The target was a HIT family protein from Vibrio, or possibly one domain of it.

Target sequence: LRCSPLNRALCLIWKWSVVMVVFEDDNFMVSPCRSCNIPGYLIVECKDAISSLSQLSVDAQKDLGVLLALLESAVTKTLSPEQVYCARFGESGGNLHFHVFPRSTVVTEQYLEYFPTQEALIHGPILFDWAREYYKVETKTLSQEVIVAADSVIDYLATT

Starting minibinder: SRLRRLTRQLVEAWQRLQADPSSRNEREFVRRAFDLIDLQRETGMGEEEFLDRVFAIIAEIEAE

Modelled complex:
Amino acid sequence: LRCSPLNRALCLIWKWSVVMVVFEDDNFMVSPCRSCNIPGYLIVECKDAISSLSQLSVDAQKDLGVLLALLESAVTKTLSPEQVYCARFGESGGNLHFHVFPRSTVVTEQYLEYFPTQEALIHGPILFDWAREYYKVETKTLSQEVIVAADSVIDYLATT
Amino acid sequence: SRLRRLTRQLVEAWQRLQADPSSRNEREFVRRAFDLIDLQRETGMGEEEFLDRVFAIIAEIEAE
């Protein structure tokens, strides 16, 4: 049933619509944010059940820094956002995780419809919170735009 | 039917991608795949049953 190349490709995209891994190593897993439809928005999650940076081994702390820089480069090169936010909050109580968020022109223009006084200087934390609510999705499946962006990041990482 | 029309569009996008492997054609193929994913979600049919129907239609289209 799945032996033809077309059928295999369709099944892969279907699998990605439920779960997609952009990058993985011993300590971290990177995947698209599932709670909002923002292409290129990635979550870096620690695999161990720890909640703070200081709980990582020193080597894992170093690997995290390199990974965040690599993801910033990948998102920049593949999506050309106006800025890339890297943020950690910890209010949800899950495993330690970081947000790698592309502030695209599309998101910024939409934001300025609601916050026109910020045209000269975007208030990043407000935009970040607003965008996650404005583009919030109710399903656990990833949109095609999110998958396409994530696949572009995967391709970039495979060549670097 | 809508299922058959969307499946034909998928096959055509796949053929264009095989003929010209570009980012644009890849995105179009993914878009056509999502048209089918969206239809499955609308109908509430199980994933396995839906894919079996799509595979059968693909085989019919390729035999034309």

Nothing here was measured: every structure and outcome came from a prediction model.

The first step put methionine in place of the binder's Trp14, which rested against target Pro5, Leu6 and Ala9, and leucine in place of Ile37, which touched the target's own Trp14. The pair ranked far worse, and the model could not place the binder reliably. Losing the broad indole ring may have mattered, but the mutations were not separated.

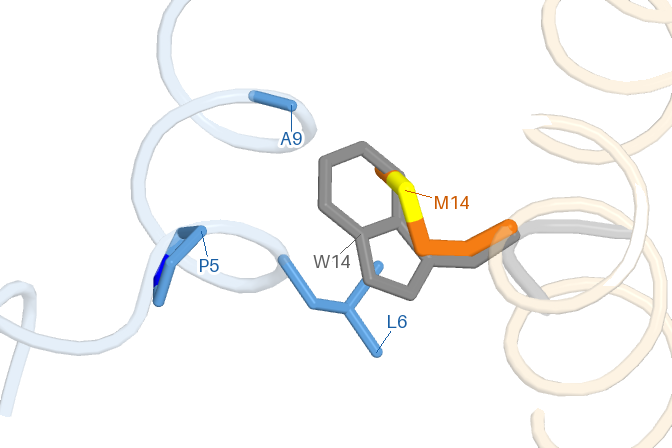
Methionine in place of binder Trp14, overlaid on the parent's pose near target Pro5, Leu6 and Ala9, with the old side chain gray, the new one orange and target residues blue. The close-ups each come from a single predicted structure, whose polar contacts are dashed; the discussion ignores those that don't recur across predictions.

Next came leucine in place of binder Phe50, a neighbor of target Trp14, and glutamate in place of Asp52, which had no consistent partner. This variant came out behind in the prediction, with an uncertain pose. A lost aromatic contact was one possible cause.

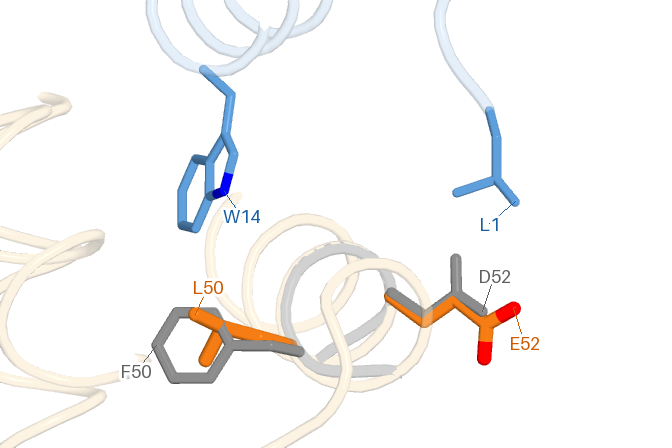
Leucine in place of Phe50 and glutamate in place of Asp52, overlaid on the parent's pose near target Leu1 and Trp14.

The binder's Glu26 sat near target Asp151, negative charge beside negative charge, while Glu47 lay against target Trp14. Arginine in place of Glu26 and proline in place of Glu47 were together predicted to stabilize the complex, giving a new parent sequence. Arg26 formed a salt bridge with Asp151, and Pro47 only grazed the tryptophan. Turning repulsion into attraction was the likeliest explanation, though proline may have contributed.

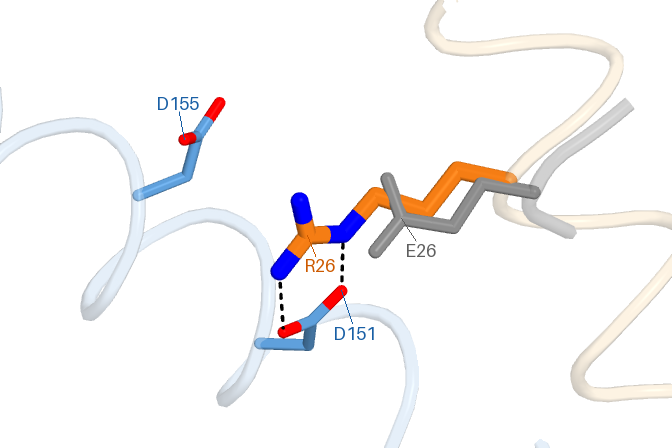
Arginine in place of Glu26, with target Asp151 and Asp155.

Isoleucine in place of Val30, a second-helix residue touching target Val148, ranked better and was carried forward. The new side chain kept that contact and also reached Asp151, so its extra carbon probably filled spare room between the helices.

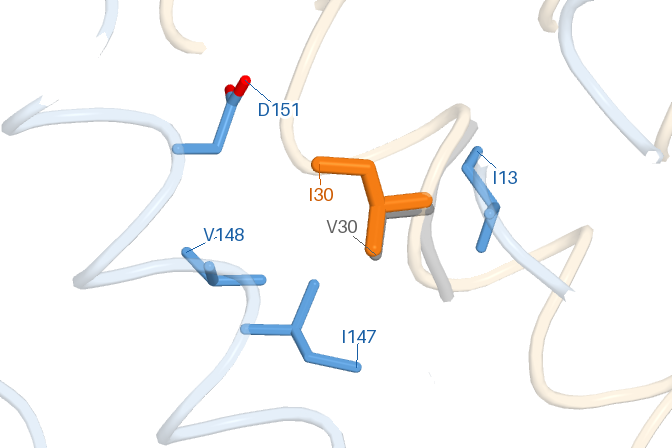
Isoleucine in place of Val30, with target Ile13, Ile147, Val148 and Asp151.

One turn along, the binder's Phe34 nestled among target Ile13, Ser17, Ser143, Gln144 and Ile147. Arginine in place of Phe34 made a far poorer predicted binder. No dependable pose emerged, plausibly because burying a charge beside the isoleucines was costly.

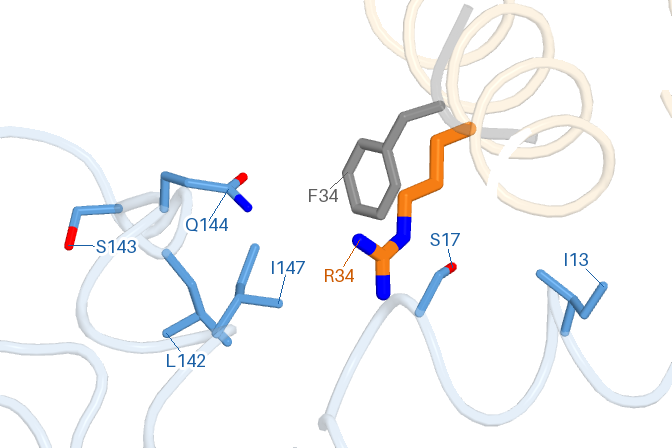
Arginine in place of Phe34, with target Ile13, Ser17, Gln144 and Ile147.

The following step tried valine in place of binder Trp14, the cover for target Pro5, Leu6 and Ala9. It was predicted to destabilize the complex severely, and the binder's placement became uncertain. Small, branched valine presumably could not span the surface that the indole had covered.

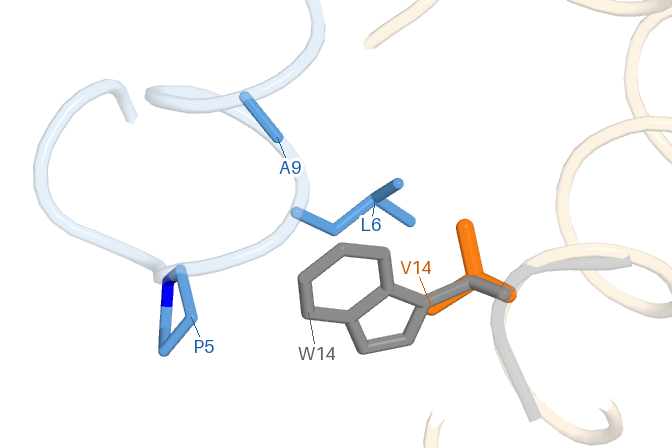
Valine in place of binder Trp14, with target Pro5, Leu6 and Ala9.

Alanine in place of Leu36, which bordered target Trp14, was paired with tyrosine in place of Ile58, which touched target Leu6. The result ranked worse. Tyr58 added a contact with target Leu1, and binder Glu48 and Asp52 made salt bridges to target Arg2. However, Ala36 fell short of the tryptophan and binder Leu10 lost Leu6, which may have outweighed those gains.

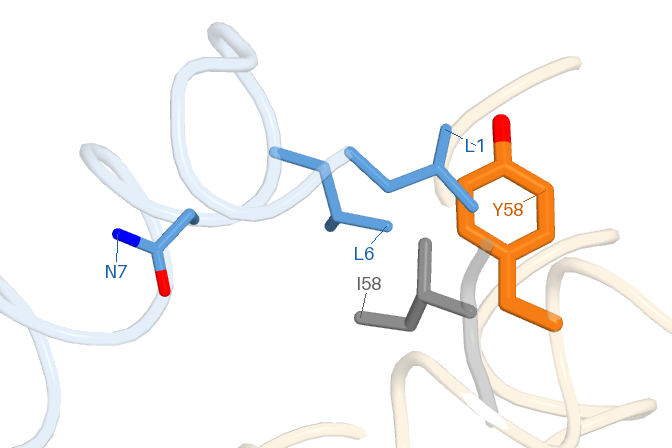
Tyrosine in place of Ile58, with target Leu1, Leu6 and Asn7.

The binder then received tyrosine in place of Phe34, in the pocket by target Ile13 and Ile147, and tyrosine in place of Phe50, beside target Trp14. It came out behind in the prediction. Tyr34 hydrogen-bonded to the backbone of target Leu142 but lost Ser17; Tyr50 stayed on the tryptophan, while Leu36 slipped off it. The new bond perhaps did not repay the cost of burying a hydroxyl.

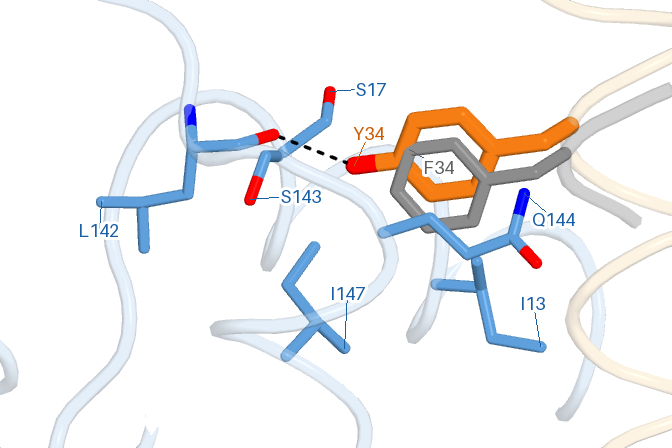
Tyrosine in place of Phe34, with target Ile13, Ser17, Leu142 and Ile147.

The binder's Phe29 spanned target Leu6, Ala9 and Ile13. Methionine in place of Phe29 ranked about level with the parent sequence and was not kept. It retained only Ile13, so the contacts did not explain the tolerance.

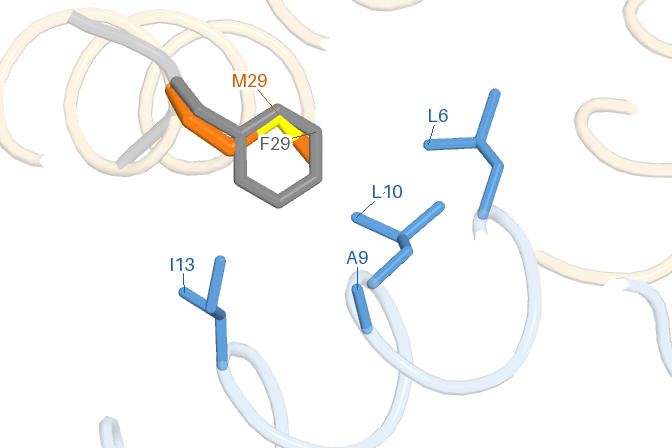
Methionine in place of Phe29, with target Leu6, Ala9, Leu10 and Ile13.

Another step put leucine in place of Phe34, amid the target's Ile13, Ile147, Gln144 and nearby serines. This was a better predicted binder and became the parent sequence. Leu34 gave up the serines but kept the rest, and binder Asp35 gained a hydrogen bond to Gln144. The pocket seemed to need hydrophobic filling more than a ring.

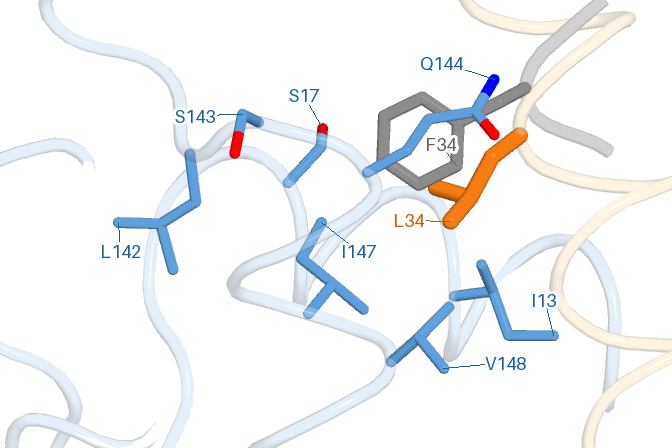
Leucine in place of Phe34, with target Ile13, Gln144 and Ile147.

Lysine in place of Arg27 and alanine in place of Arg31 altered binder residues that now touched target Val148. With them came phenylalanine in place of Leu34, beside target Ile13, Gln144 and Ile147. The trio came out ahead in the prediction and was adopted. Lys27 stayed on Val148, Ala31 just brushed Gln144, and Phe34 recovered the serines, while Ile30 regained Val148 and Leu36 regained target Trp14. Trimming Arg31 may have let the helix settle, but no single mutation could be credited.

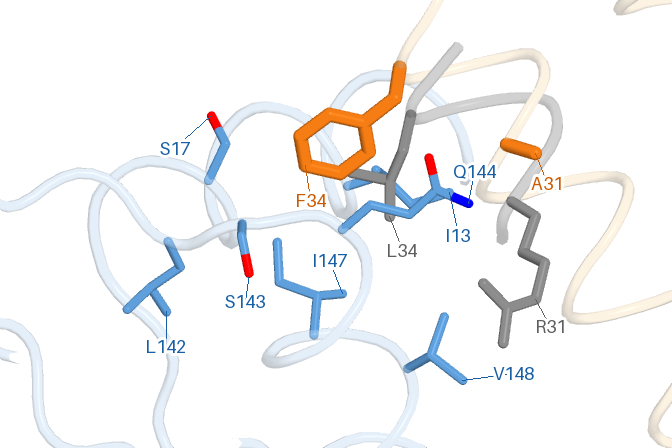
Phenylalanine in place of Leu34 and alanine in place of Arg31, with target Ile13, Gln144, Ile147 and Val148.

In the binder's third helix, Ala56 had no regular contact with the target. Proline in place of Ala56 left the ranking essentially unchanged, and the parent sequence stood. The proline skimmed target Leu1, and Gln40 gained a hydrogen bond to target Trp14. Proline usually strains a helix, but no net cost showed here.

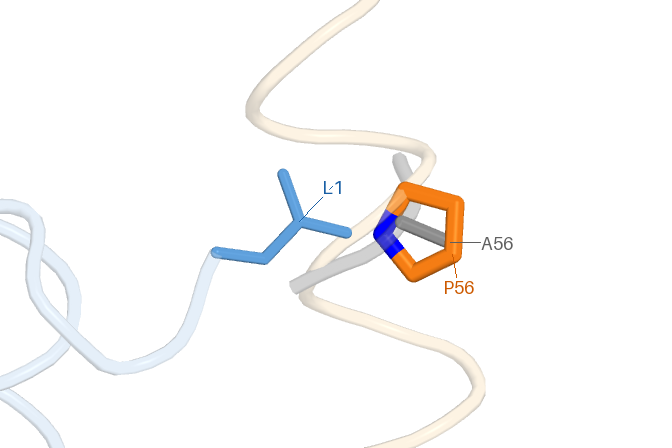
Proline in place of Ala56, with target Leu1.

Leucine in place of Ile37, next to target Trp14, was then combined with arginine in place of Ile58, next to target Leu6. The variant ranked far worse and had no trustworthy pose. A charge against Leu6 could have been responsible, although Leu37 had also featured in the first step's steep drop.

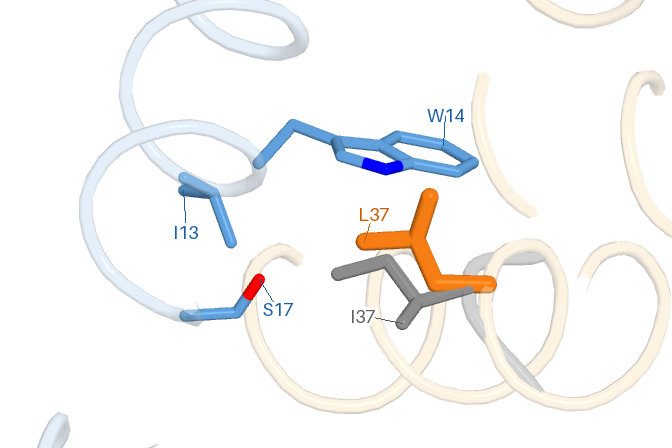
Leucine in place of Ile37, overlaid on the parent's pose near target Ile13, Trp14 and Ser17.

The next step used methionine in place of Phe29, methionine in place of Ile37 and tyrosine in place of Leu51. The originals touched, respectively, target Leu6, Ala9 and Ile13; target Trp14; and target Leu10 and Trp14. The combination was predicted to destabilize the complex. Met37 added Ser17, but Met29 kept only Ile13, Tyr51 lost Leu10, and Phe34 lost Ile13. Since Met29 alone had been neutral earlier, suspicion fell on the other mutations or their combination.

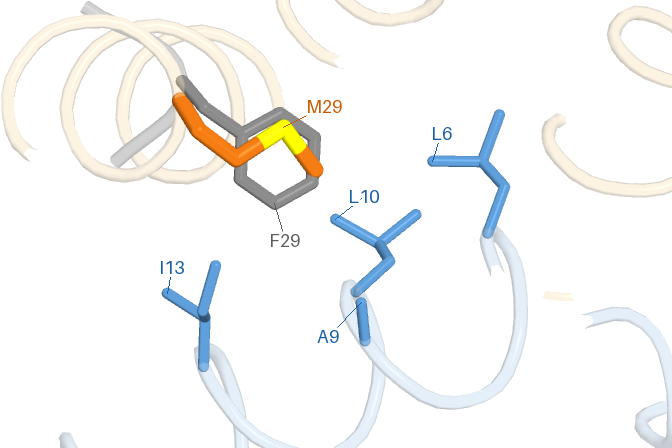
Methionine in place of Phe29, with target Leu6, Ala9, Leu10 and Ile13.

Tyrosine in place of binder Trp14, over target Pro5, Leu6 and Ala9, came with leucine in place of Phe55, against target Arg2, Asn7 and Cys11. The prediction put this variant neither ahead nor behind, and it was set aside. Tyr14 lost Ala9 and Leu55 lost Cys11. Tyrosine's ring apparently did enough of tryptophan's job, unlike valine.

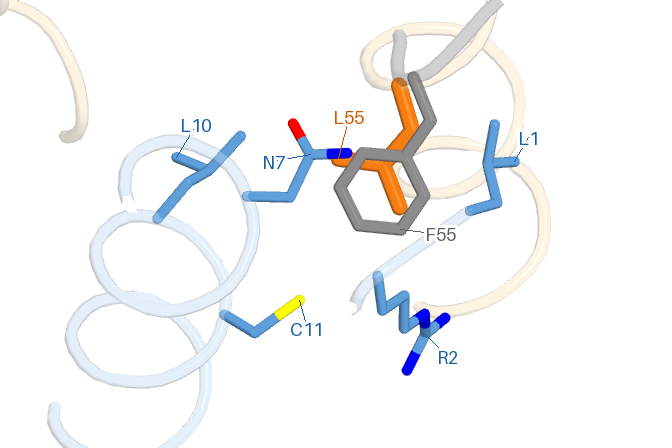
Leucine in place of Phe55, with target Arg2, Asn7 and Cys11.

Valine in place of Leu36, at the edge of target Trp14, gave a poorer predicted binder. Like alanine before it, valine made no lasting target contact, suggesting that this position needed leucine's reach.

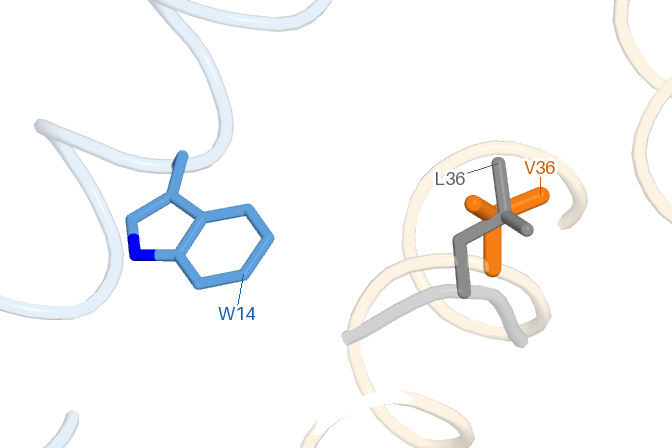
Valine in place of Leu36, with target Trp14.

The binder's Gln40 also lay against target Trp14. Arginine in place of Gln40 came out far behind in the prediction. It still touched the tryptophan, but Leu36 no longer did, and Arg26 lost its packing against Asp151. The long, charged side chain may have crowded the site, though these shifts hardly explained so large a drop.

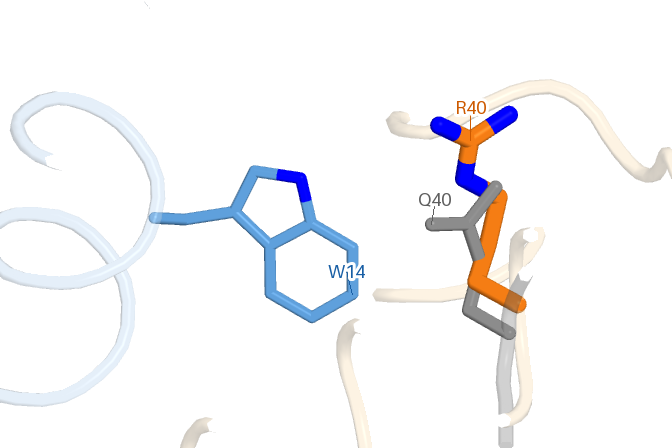
Arginine in place of Gln40, with target Trp14.

Tyrosine in place of Phe50, the binder's ring beside target Trp14, was then tried alone. It ranked about the same and was not retained. Tyr50 preserved the aromatic contact, hinting that Tyr34 had been the costlier member of the earlier pair, albeit in a different parent sequence.

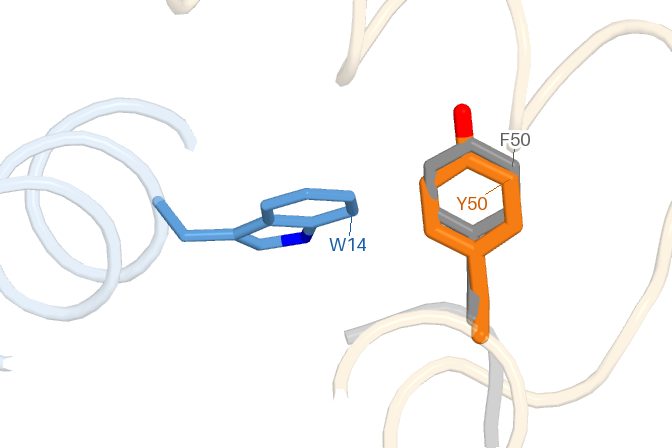
Tyrosine in place of Phe50, with target Trp14.

The binder's Glu48 had no steady partner on the target. Methionine in place of Glu48 was predicted neither to stabilize nor to destabilize the complex, and the parent sequence stayed. Methionine found no partner either, which probably explained the indifference.

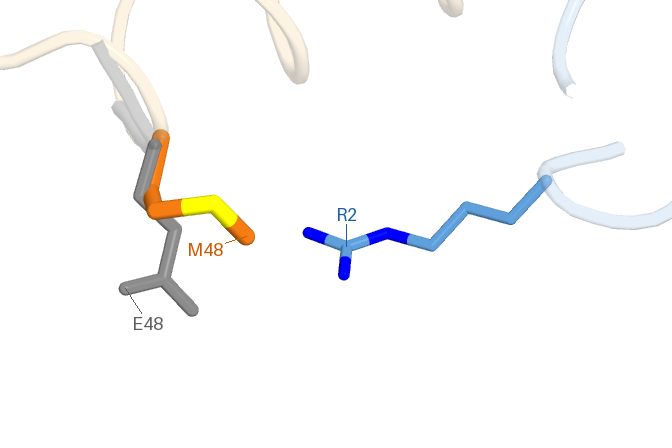
Methionine in place of Glu48, with target Arg2.

The best design was therefore the one from the eleventh step, carrying Arg26, Lys27, Ile30, Ala31 and Pro47. It ranked far better than the start, with a confidently modelled interface.

Final sequence: SRLRRLTRQLVEAWQRLQADPSSRNRKEFIARAFDLIDLQRETGMGPEEFLDRVFAIIAEIEAE

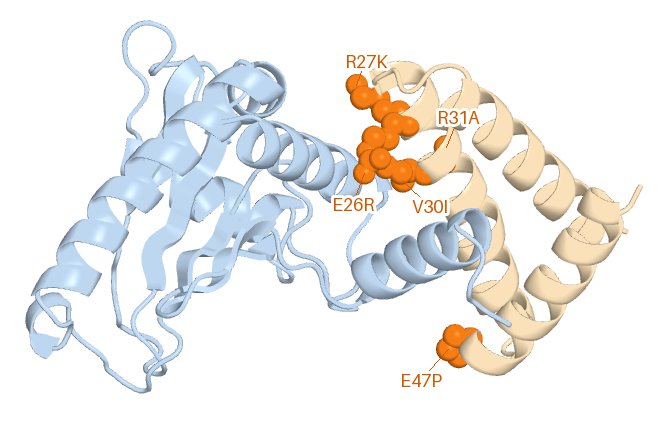
The final complex, with the target pale blue, the binder pale orange and side chains that differ from the start as orange spheres.

Overall, the predictions favored hydrophobic coverage of the target's first helix. Binder position 14 needed a broad aromatic over target Pro5 and Leu6, while binder Leu10, Phe29 and Ile58 also covered Leu6. Target Trp14 was best enclosed by leucine at binder position 36, neutral glutamine at 40 and an aromatic at 50, alongside Ile37 and Leu51. Position 34 suited phenylalanine or leucine between target Ile13 and Ile147. Isoleucine at 30 fitted against target Val148, and a positive charge at 26 appeared to complement target Asp151.

The predictions argued against arginine at 34 or 40, small side chains at 14 or 36 and, less certainly, tyrosine at 34, leucine at 37 or 50, and arginine at 58. Extra polar contacts were no guarantee of better predicted binding when they came with lost hydrophobic packing.